Side-chain swaps in a nanobody against a DUF1659 protein

The target was a DUF1659 domain-containing protein from Eubacteriales.

Target sequence: MAVVSTPNASSIKVKFDHGTDLNGDRVIKTKTYSSIKSGATNDNVMSVVIALSDLQQHTLCGTNRLDNSSLSE

Starting nanobody, numbered sequentially along the chain: QLQLQESGPGLVKPSETLSLTCTVSGGSDYDSYHAYGWIRQPPGKGLEWIGHINNEEVELYEPSLENRVTISVDTSKNQFSLKLSSVTAADTAVYYCARIKFSPRSHHRGQGTLVTVSS

Predicted starting complex, target first:
Amino acid sequence: MAVVSTPNASSIKVKFDHGTDLNGDRVIKTKTYSSIKSGATNDNVMSVVIALSDLQQHTLCGTNRLDNSSLSE
Amino acid sequence: QLQLQESGPGLVKPSETLSLTCTVSGGSDYDSYHAYGWIRQPPGKGLEWIGHINNEEVELYEPSLENRVTISVDTSKNQFSLKLSSVTAADTAVYYCARIKFSPRSHHRGQGTLVTVSS
């Protein structure tokens, strides 16, 4: 009996630098985008993240990809 | 020279679907080095990102719109489209189609088309 791994949709967390607040503390905000096809390449993901970052006012400062798989018999 | 041109109805009734097409001319390239998408500017407000896709493999949408929006690419016609369902007056805006090239990075935007949601 063999375990089957089935890839599910991936998600990405995109971090934006909102500068410093009045106290001088760095403000980093994270947005999560779900429903990324599991087979999408990192190059293709980043091309769309860059398009997103060019159209909003805060600087992109990090991108993380989270992959998910279901295991069954 | 690359050009993007929006087309579609300028008036849409509430609860119906807003549908726009962007025609790409002057050397269209729908590979993984480009992302194609839509932005809008409601009256008196700044630009709002709607979504972008590349080669239909990766689709990102603004989370507040993702249940109502679809972006599609038709490479045989050098076109990509926006469908936004269940519109309200809040969806009245100038809509722009856009292309982002990944390397070297460049940004092209159409001239924009006003879509009014009104009875």
């Amino acid at each position: 009996m063999a375990v089957v791994s089935t890839p599910n949709a991936s998600s990405i967390k995109v971090k934006f630098d909102h500068g410093t607040d009045l106290n001088g503390d760095r403000v980093i905000k994270t947005k999560t985008y779900s429903s990324i096809k599991s087979g999408a390449t990192n190059d293709n993901v980043m091309s769309v993240v860059i398009a997103l970052s060019d159209l909003q006012q805060h600087t992109l400062c990090g991108t993380n990809r989270l992959d998910n798989s279901s295991l069954s018999e | 020279q690359l050009q993007l041109q929006e087309s579609g109805p300028g008036l849409v009734k509430p609860s119906e679907t807003l549908s726009l097409t962007c025609t790409v001319s002057g050397g269209s390239d729908y590979d993984s080095y480009h992302a194609y998408g839509w932005i809008r500017q409601p009256p008196g407000k700044g630009l709002e990102w709607i979504g972008h896709i590349n080669n239909e493999e990766v689709e990102l949408y603004e989370p507040s719109l993702e249940n109502r929006v679809t972006i599609s690419v038709d490479t045989s016609k050098n076109q990509f489209s926006l469908k936004l369902s269940s519109v309200t007056a809040a969806d009245t805006a100038v809509y722009y189609c856009a292309r982002i090239k990944f390397s070297p990075r460049s940004h092209h935007r159409g001239q924009g088309t006003l879509v009014t949601v009104s009875s």

Every structure and effect on binding described here came from computation, not from experiment.

Trial 1. Predicted engagement of the target by the Leu60Met variant intensified. In CDR2, methionine kept leucine's contacts with target Tyr33, Ile36, Val48 and Val49 but missed Ile12, while binder Asn54 lost a hydrogen bond and some packing. A flexible, unbranched chain may have fitted this hydrophobic patch more comfortably, though the contacts alone did not explain the gain. The variant became the parent sequence.

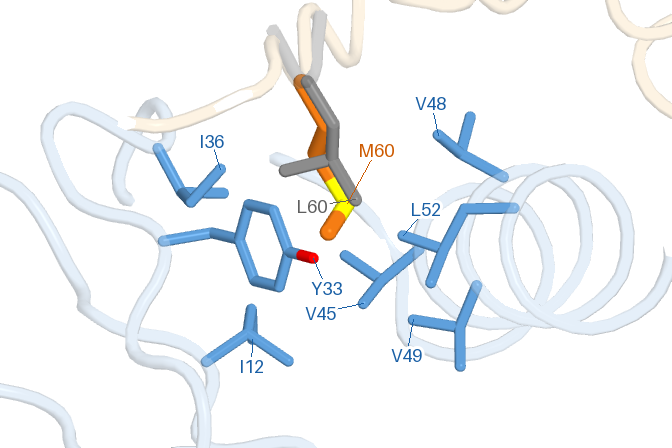
Leu60Met, with the old side chain gray, the new one orange, and target residues including Tyr33, Ile36 and Val48 blue. Each close-up shows one of several predicted models, with close polar atoms joined by dashes; the discussion ignores those that don't recur across predictions.

Trial 2. What Asn54Asp, Val58Met and His107Phe did was reduce predicted binding. In CDR2, Asp54 gave up asparagine's packing against target Asn44 and its hydrogen bond to Ser47. Met58 reached target Ile36, and Phe107 in CDR3 met target Leu55, but the new hydrophobic contacts apparently did not offset the losses. The parent sequence was kept.

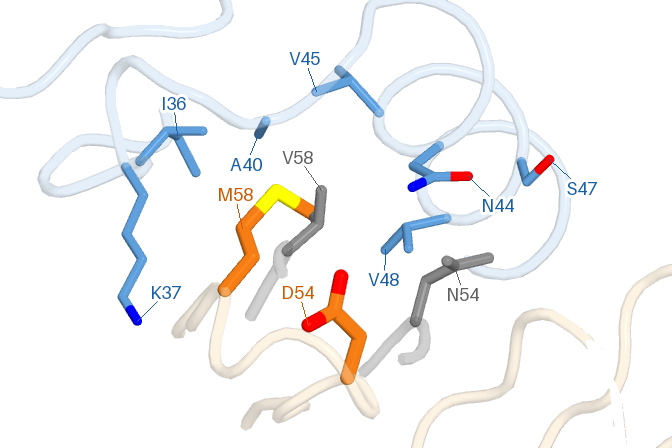
Val58Met and Asn54Asp near target Ile36, Asn44, Ser47 and Val48.

Trial 3. Val58Gly on the target: a large predicted impairment. The CDR2 valine had rested against Asn44, Val45 and Val48 of the target helix, and without it no reliable binding arrangement emerged. This parent sequence seemed to depend on that small nonpolar side chain, which stayed.

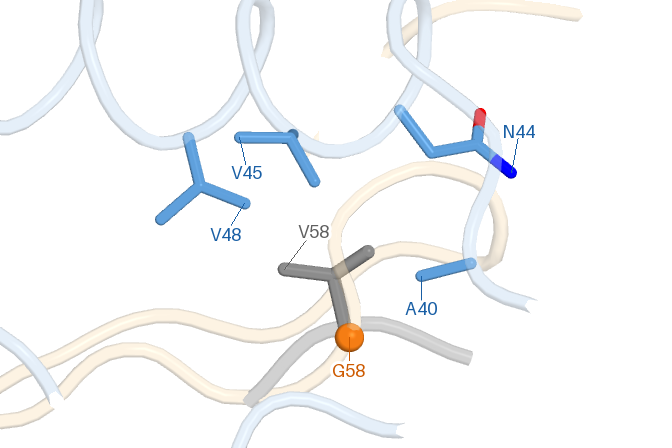
Val58Gly laid onto the parent pose, beside target Asn44, Val45 and Val48.

Trial 4. Modelled engagement by the variant carrying Ser32Gln and Val58Asp waned sharply, and both swaps were dropped. The nanobody could not be placed with confidence. Ser32 in CDR1 had only grazed target Asn44, so the likelier cause was a charge where valine had covered target Val45 and Val48.

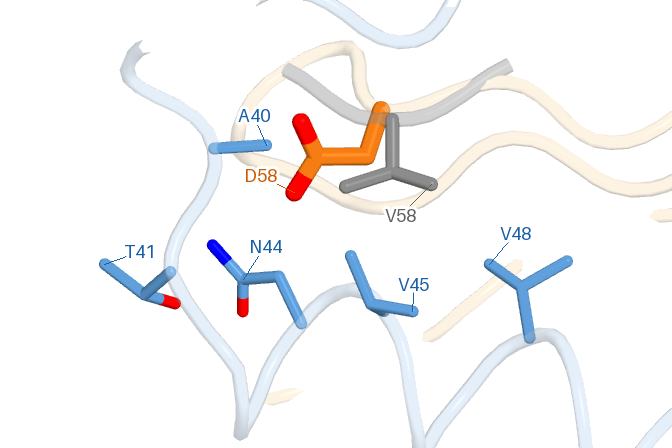
Val58Asp laid onto the parent pose, near target Ala40, Val45 and Val48.

Trial 5. Together, Asn54Leu and Phe102Leu boosted predicted binding. Leu54 exchanged a hydrogen bond to target Ser47 for packing against Val48, and still touched Asn44. In CDR3, Leu102 retained phenylalanine's partners, target Ser47 and Ile50, while binder Glu57 gained a hydrogen bond to the backbone of target Thr41. More nonpolar cover on the helix plausibly helped, although neither swap was tested alone. Both entered the parent sequence.

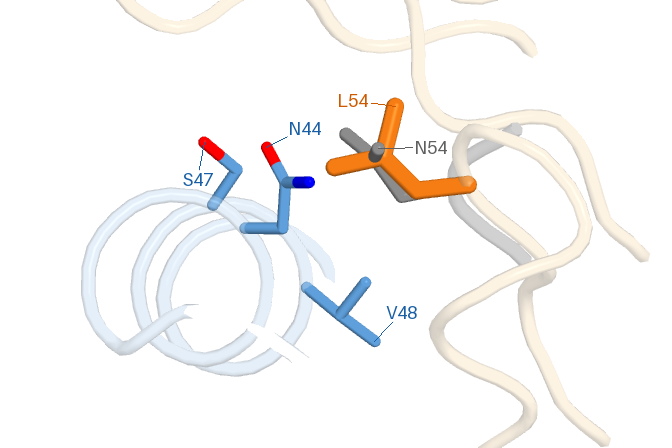
Asn54Leu beside target Asn44, Ser47 and Val48.

Trial 6. For Val58His, the prediction was a severe impairment. Valine had nestled among target Ala40, Asn44, Val45 and Val48, whereas the histidine variant found no dependable position. The larger, more polar ring probably suited that site poorly, and valine was retained.

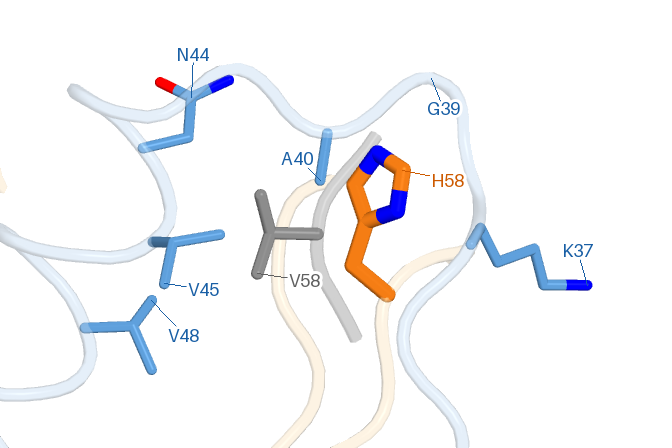
Val58His with target Ala40, Asn44, Val45 and Val48.

Trial 7. Computed engagement by the Met60Leu revertant fell steeply. Leucine added contacts with target Ile12 and Leu52, yet binder Ile39 and His52 parted from target Leu55 and Ala51, respectively, and binder Glu57 lost its bond to target Thr41. The branched chain may have gained local packing by unsettling the wider interface. Met60 stayed.

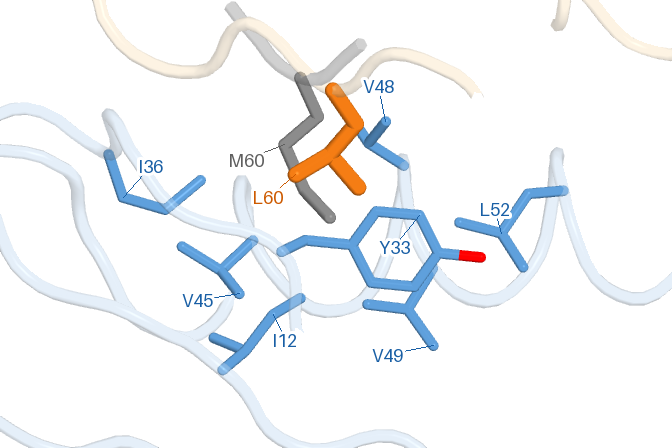
Met60Leu among target Ile12, Tyr33, Ile36, Val48 and Leu52.

Trial 8. The effect of Ser32Pro with Val58Gly was to reduce expected binding. Neither residue at binder position 32 held a lasting contact. Gly58 surrendered valine's packing around the start of the target helix and merely brushed Lys37. Binder Leu54 picked up target Val45, apparently too little compensation, and the pair was discarded.

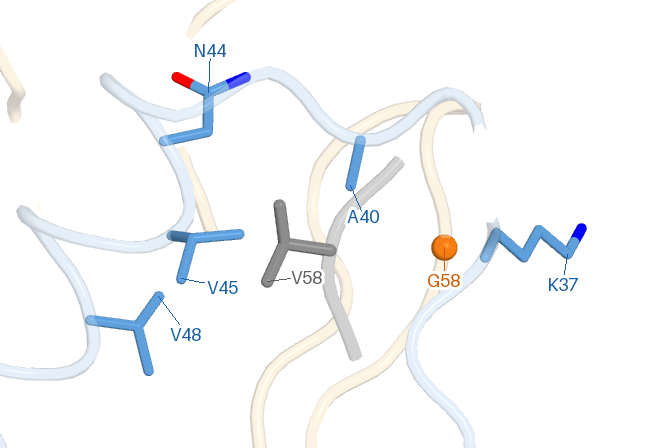
Val58Gly near target Lys37, Ala40, Val45 and Val48.

Trial 9. Glu57Arg, Val58Asp and Leu102Phe on the target: a predicted impairment. In CDR2, Arg57 lost glutamate's hydrogen bonds to target Thr41 and Asn44 and brought a positive charge near Lys37. Asp58 held only target Ala40, and Phe102 traded target Ile50 for Asn44. A loosened CDR2 was a plausible cause, though the swaps could not be separated. None was kept.

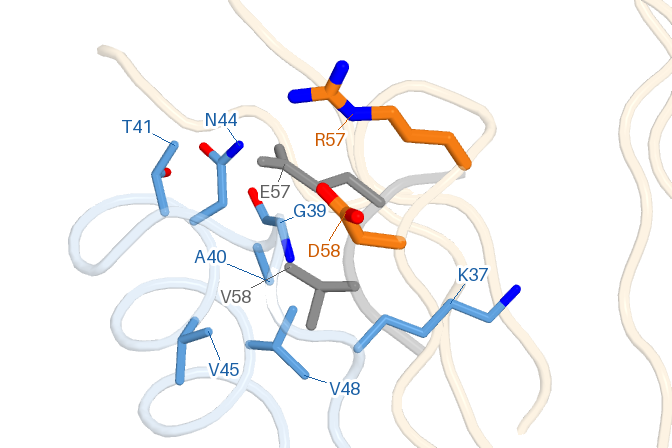
Val58Asp and Glu57Arg with target Lys37, Ala40, Thr41 and Asn44.

Trial 10. With His34Tyr and Val58Gly, predicted engagement waned greatly. Position 34 in CDR1 had no regular target partner before or after. Glycine again gave up the packing against the helix, and binder Glu56 lost a backbone hydrogen bond to target Lys37. As in trial 3, the missing valine was the likely cause, and the parent sequence stood.

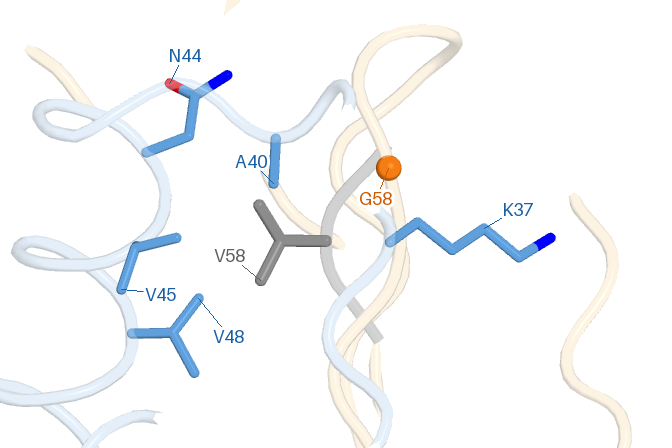
Val58Gly beside target Lys37, Asn44, Val45 and Val48.

Trial 11. What Leu54Phe, Tyr61Thr and Leu102Tyr did was weaken modelled binding. Phe54 kept target Asn44 and Val48, and CDR2 position 61 still only skimmed target Tyr33. Tyr102 added packing against target Met46 and a backbone hydrogen bond to Ser47, but binder His52, Glu56 and Glu57 lost contacts. The bulkier rings may have displaced CDR2, and the swaps were set aside.

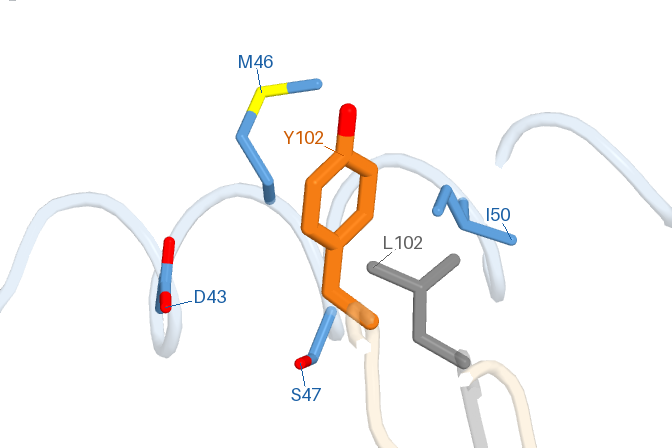
Leu102Tyr with target Asp43, Met46, Ser47 and Ile50.

Trial 12. For Asn55Gly, Ile100Val and Ser103Arg, the prediction was an improvement. In CDR3, Arg103 formed a salt bridge with target Asp43 where serine had lacked a steady partner, and Val100 touched target Ile50 as well as Ala51. Gly55 in CDR2 gave up only a glancing contact with target Asn44. The charge pair was an attractive but unproven explanation. All three swaps were carried forward.

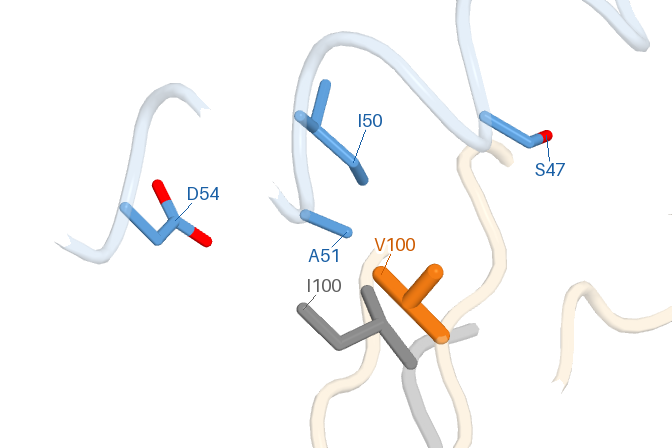
Ile100Val beside target Ser47, Ile50, Ala51 and Asp54.

Trial 13. Predicted engagement by the variant combining Ala35Leu, Val58Gly and Val100Ile intensified. Gly58 again lost its hold on the helix. This time, however, Leu35 in CDR1 pressed against target Asn44, whereas alanine had scarcely reached Val48. Ile100 spanned target Ser47, Val48 and Ala51, and binder Leu54 also gained target Val48. Larger side chains elsewhere may thus have taken over the role of Val58. This variant became the parent sequence.

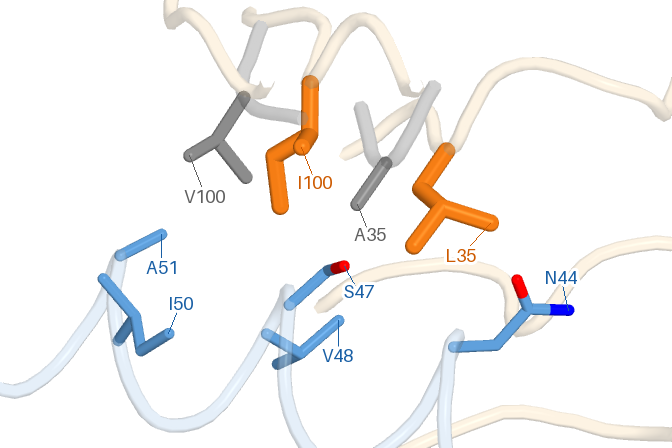
Val100Ile and Ala35Leu with target Asn44, Ser47, Val48 and Ala51.

Trial 14. What Asp29Ile did was boost computed binding. Neither side chain at this CDR1 position made a sustained target contact, so direct packing did not explain the result. Elsewhere, framework Glu66 gained a hydrogen bond to target Ser35 and binder Leu54 regained target Asn44, while binder Ile39 left target Leu55. Ile29 joined the parent sequence.

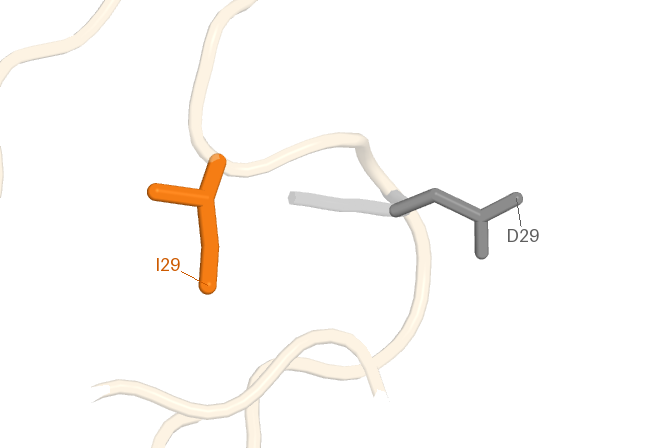
Asp29Ile, with the old binder laid onto the new pose and no target residue close enough to draw.

Trial 15. Leu35Ile on the target: a large predicted impairment. Both isomers touched target Asn44, but with isoleucine, binder Leu54 came away from target Ala40, Val45 and Val48. Branching closer to the backbone may have disturbed this CDR2 packing, and new hydrogen bonds from binder Glu57 to target Thr41 did not make up the difference. Leu35 remained.

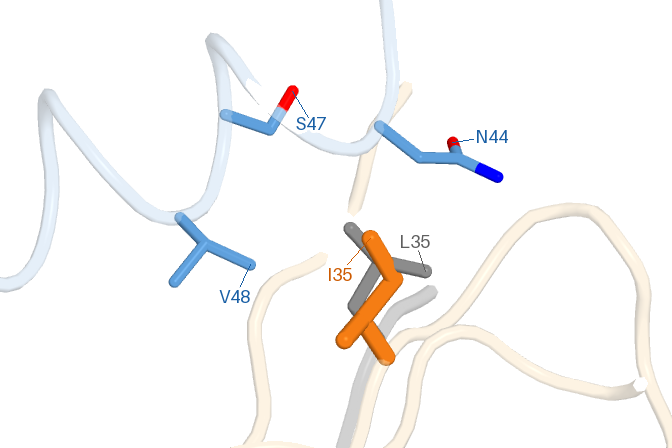
Leu35Ile beside target Asn44, Ser47 and Val48.

Trial 16. With Leu35Thr, Met60Leu and His107Val, modelled engagement dropped sharply. Thr35 added target Ser47 and Val48, but binder positions 60 and 100 both lost Val48, and position 107 moved from target Ala51 to Asp54. Trial 7 made Met60Leu a reasonable suspect without clearing the other swaps. The parent sequence was unchanged.

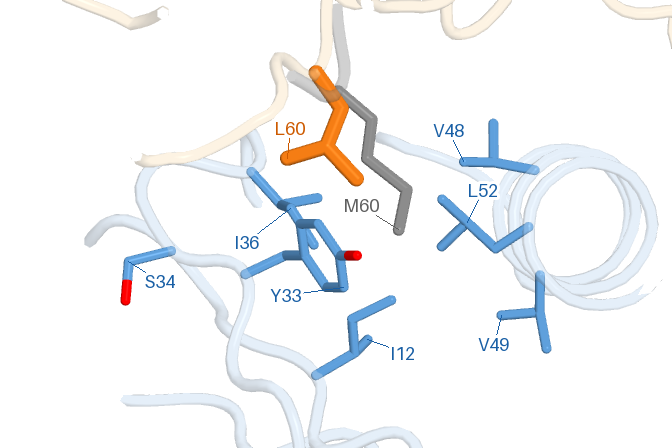
Met60Leu near target Tyr33, Ile36, Val48 and Val49.

Trial 17. Gly55Asn, Leu102Lys and Arg105Trp left predicted binding about as it was. Lys102 replaced leucine's faint contacts with a salt bridge to target Asp43 and a hydrogen bond to Asn44. Trp105 in CDR3 kept target Ile50 and added Ala51, while binder position 55 stayed peripheral. Losses, including binder Leu54's packing against target Ala40, may have cancelled these gains. The swaps were not adopted.

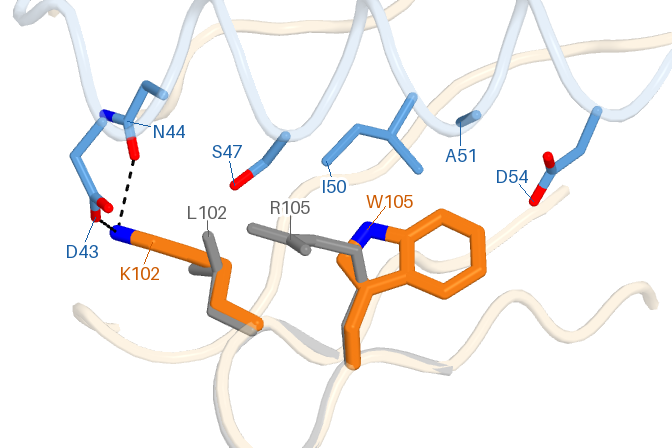
Arg105Trp and Leu102Lys with target Asp43, Asn44, Ile50 and Ala51.

Trial 18. For Ile100Tyr, the prediction was an impairment. Tyrosine kept target Ser47 and Ala51 but exchanged Val48 for Ile50, which binder Arg105 no longer touched. The ring probably fitted this stretch of helix less well than a compact aliphatic chain, and isoleucine was retained.

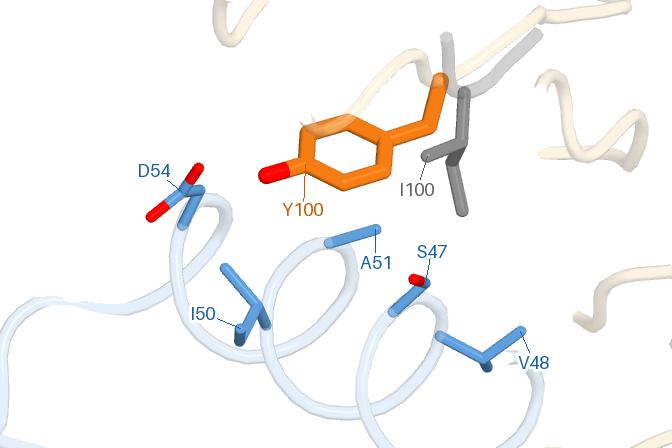
Ile100Tyr beside target Ser47, Val48, Ile50 and Ala51.

Trial 19. Expected engagement by the Leu35Ala and Ile100Phe variant waned severely. Ala35 lost target Asn44, and Phe100 held Ala51 but neither Ser47 nor Val48. Together the swaps removed the packing that had seemed to compensate for Gly58, and neither was kept.

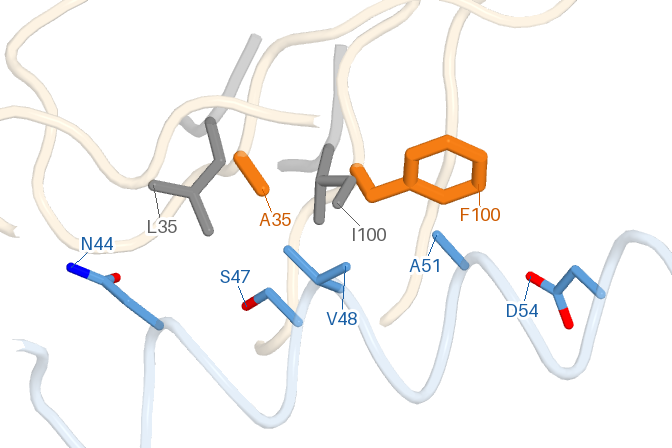
Ile100Phe and Leu35Ala with target Asn44, Ser47, Val48 and Ala51.

The best design was the parent sequence established in trial 14, predicted to bind far better than the starting nanobody through a confidently modelled interface. It carried Asp29Ile, Ala35Leu, Asn54Leu, Asn55Gly, Val58Gly, Leu60Met, Phe102Leu and Ser103Arg.

Final sequence: QLQLQESGPGLVKPSETLSLTCTVSGGSIYDSYHLYGWIRQPPGKGLEWIGHILGEEGEMYEPSLENRVTISVDTSKNQFSLKLSSVTAADTAVYYCARIKLRPRSHHRGQGTLVTVSS

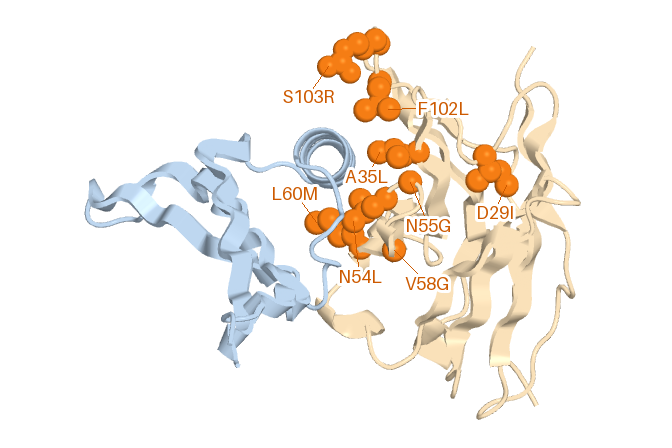
The final complex, with the target pale blue, the binder pale orange, and side chains that differ from the start as orange spheres.

The predictions favored closely fitted nonpolar cover along the target helix, centered on Val48. On the binder, this meant leucine at 35 against target Asn44, leucine at 54 over target Ala40, Asn44, Val45 and Val48, and a compact aliphatic residue at 100 beside target Ala51. The best isolated preference was for methionine over leucine at 60, facing target Tyr33, Ile36 and Val48. Framework Trp49 covered target Tyr33, Val48, Leu52 and Leu55, and framework Glu62 paired with target Lys31, though neither was varied. Binder Ile29 was favored without direct contact, whereas the case for Arg103 was uncertain, since its salt bridge was not among the final contacts.

The predictions disfavored isoleucine at binder position 35 and variants with aromatic rings at 100 or with aspartate or histidine at 58. Valine was preferred at 58, and glycine succeeded there only when Leu35 and Ile100 arrived with it, which suggests that a hydrophobic anchor should be removed only when other residues can cover the helix. Added bulk or hydrogen bonds brought no reliable predicted gain when existing packing was lost in exchange.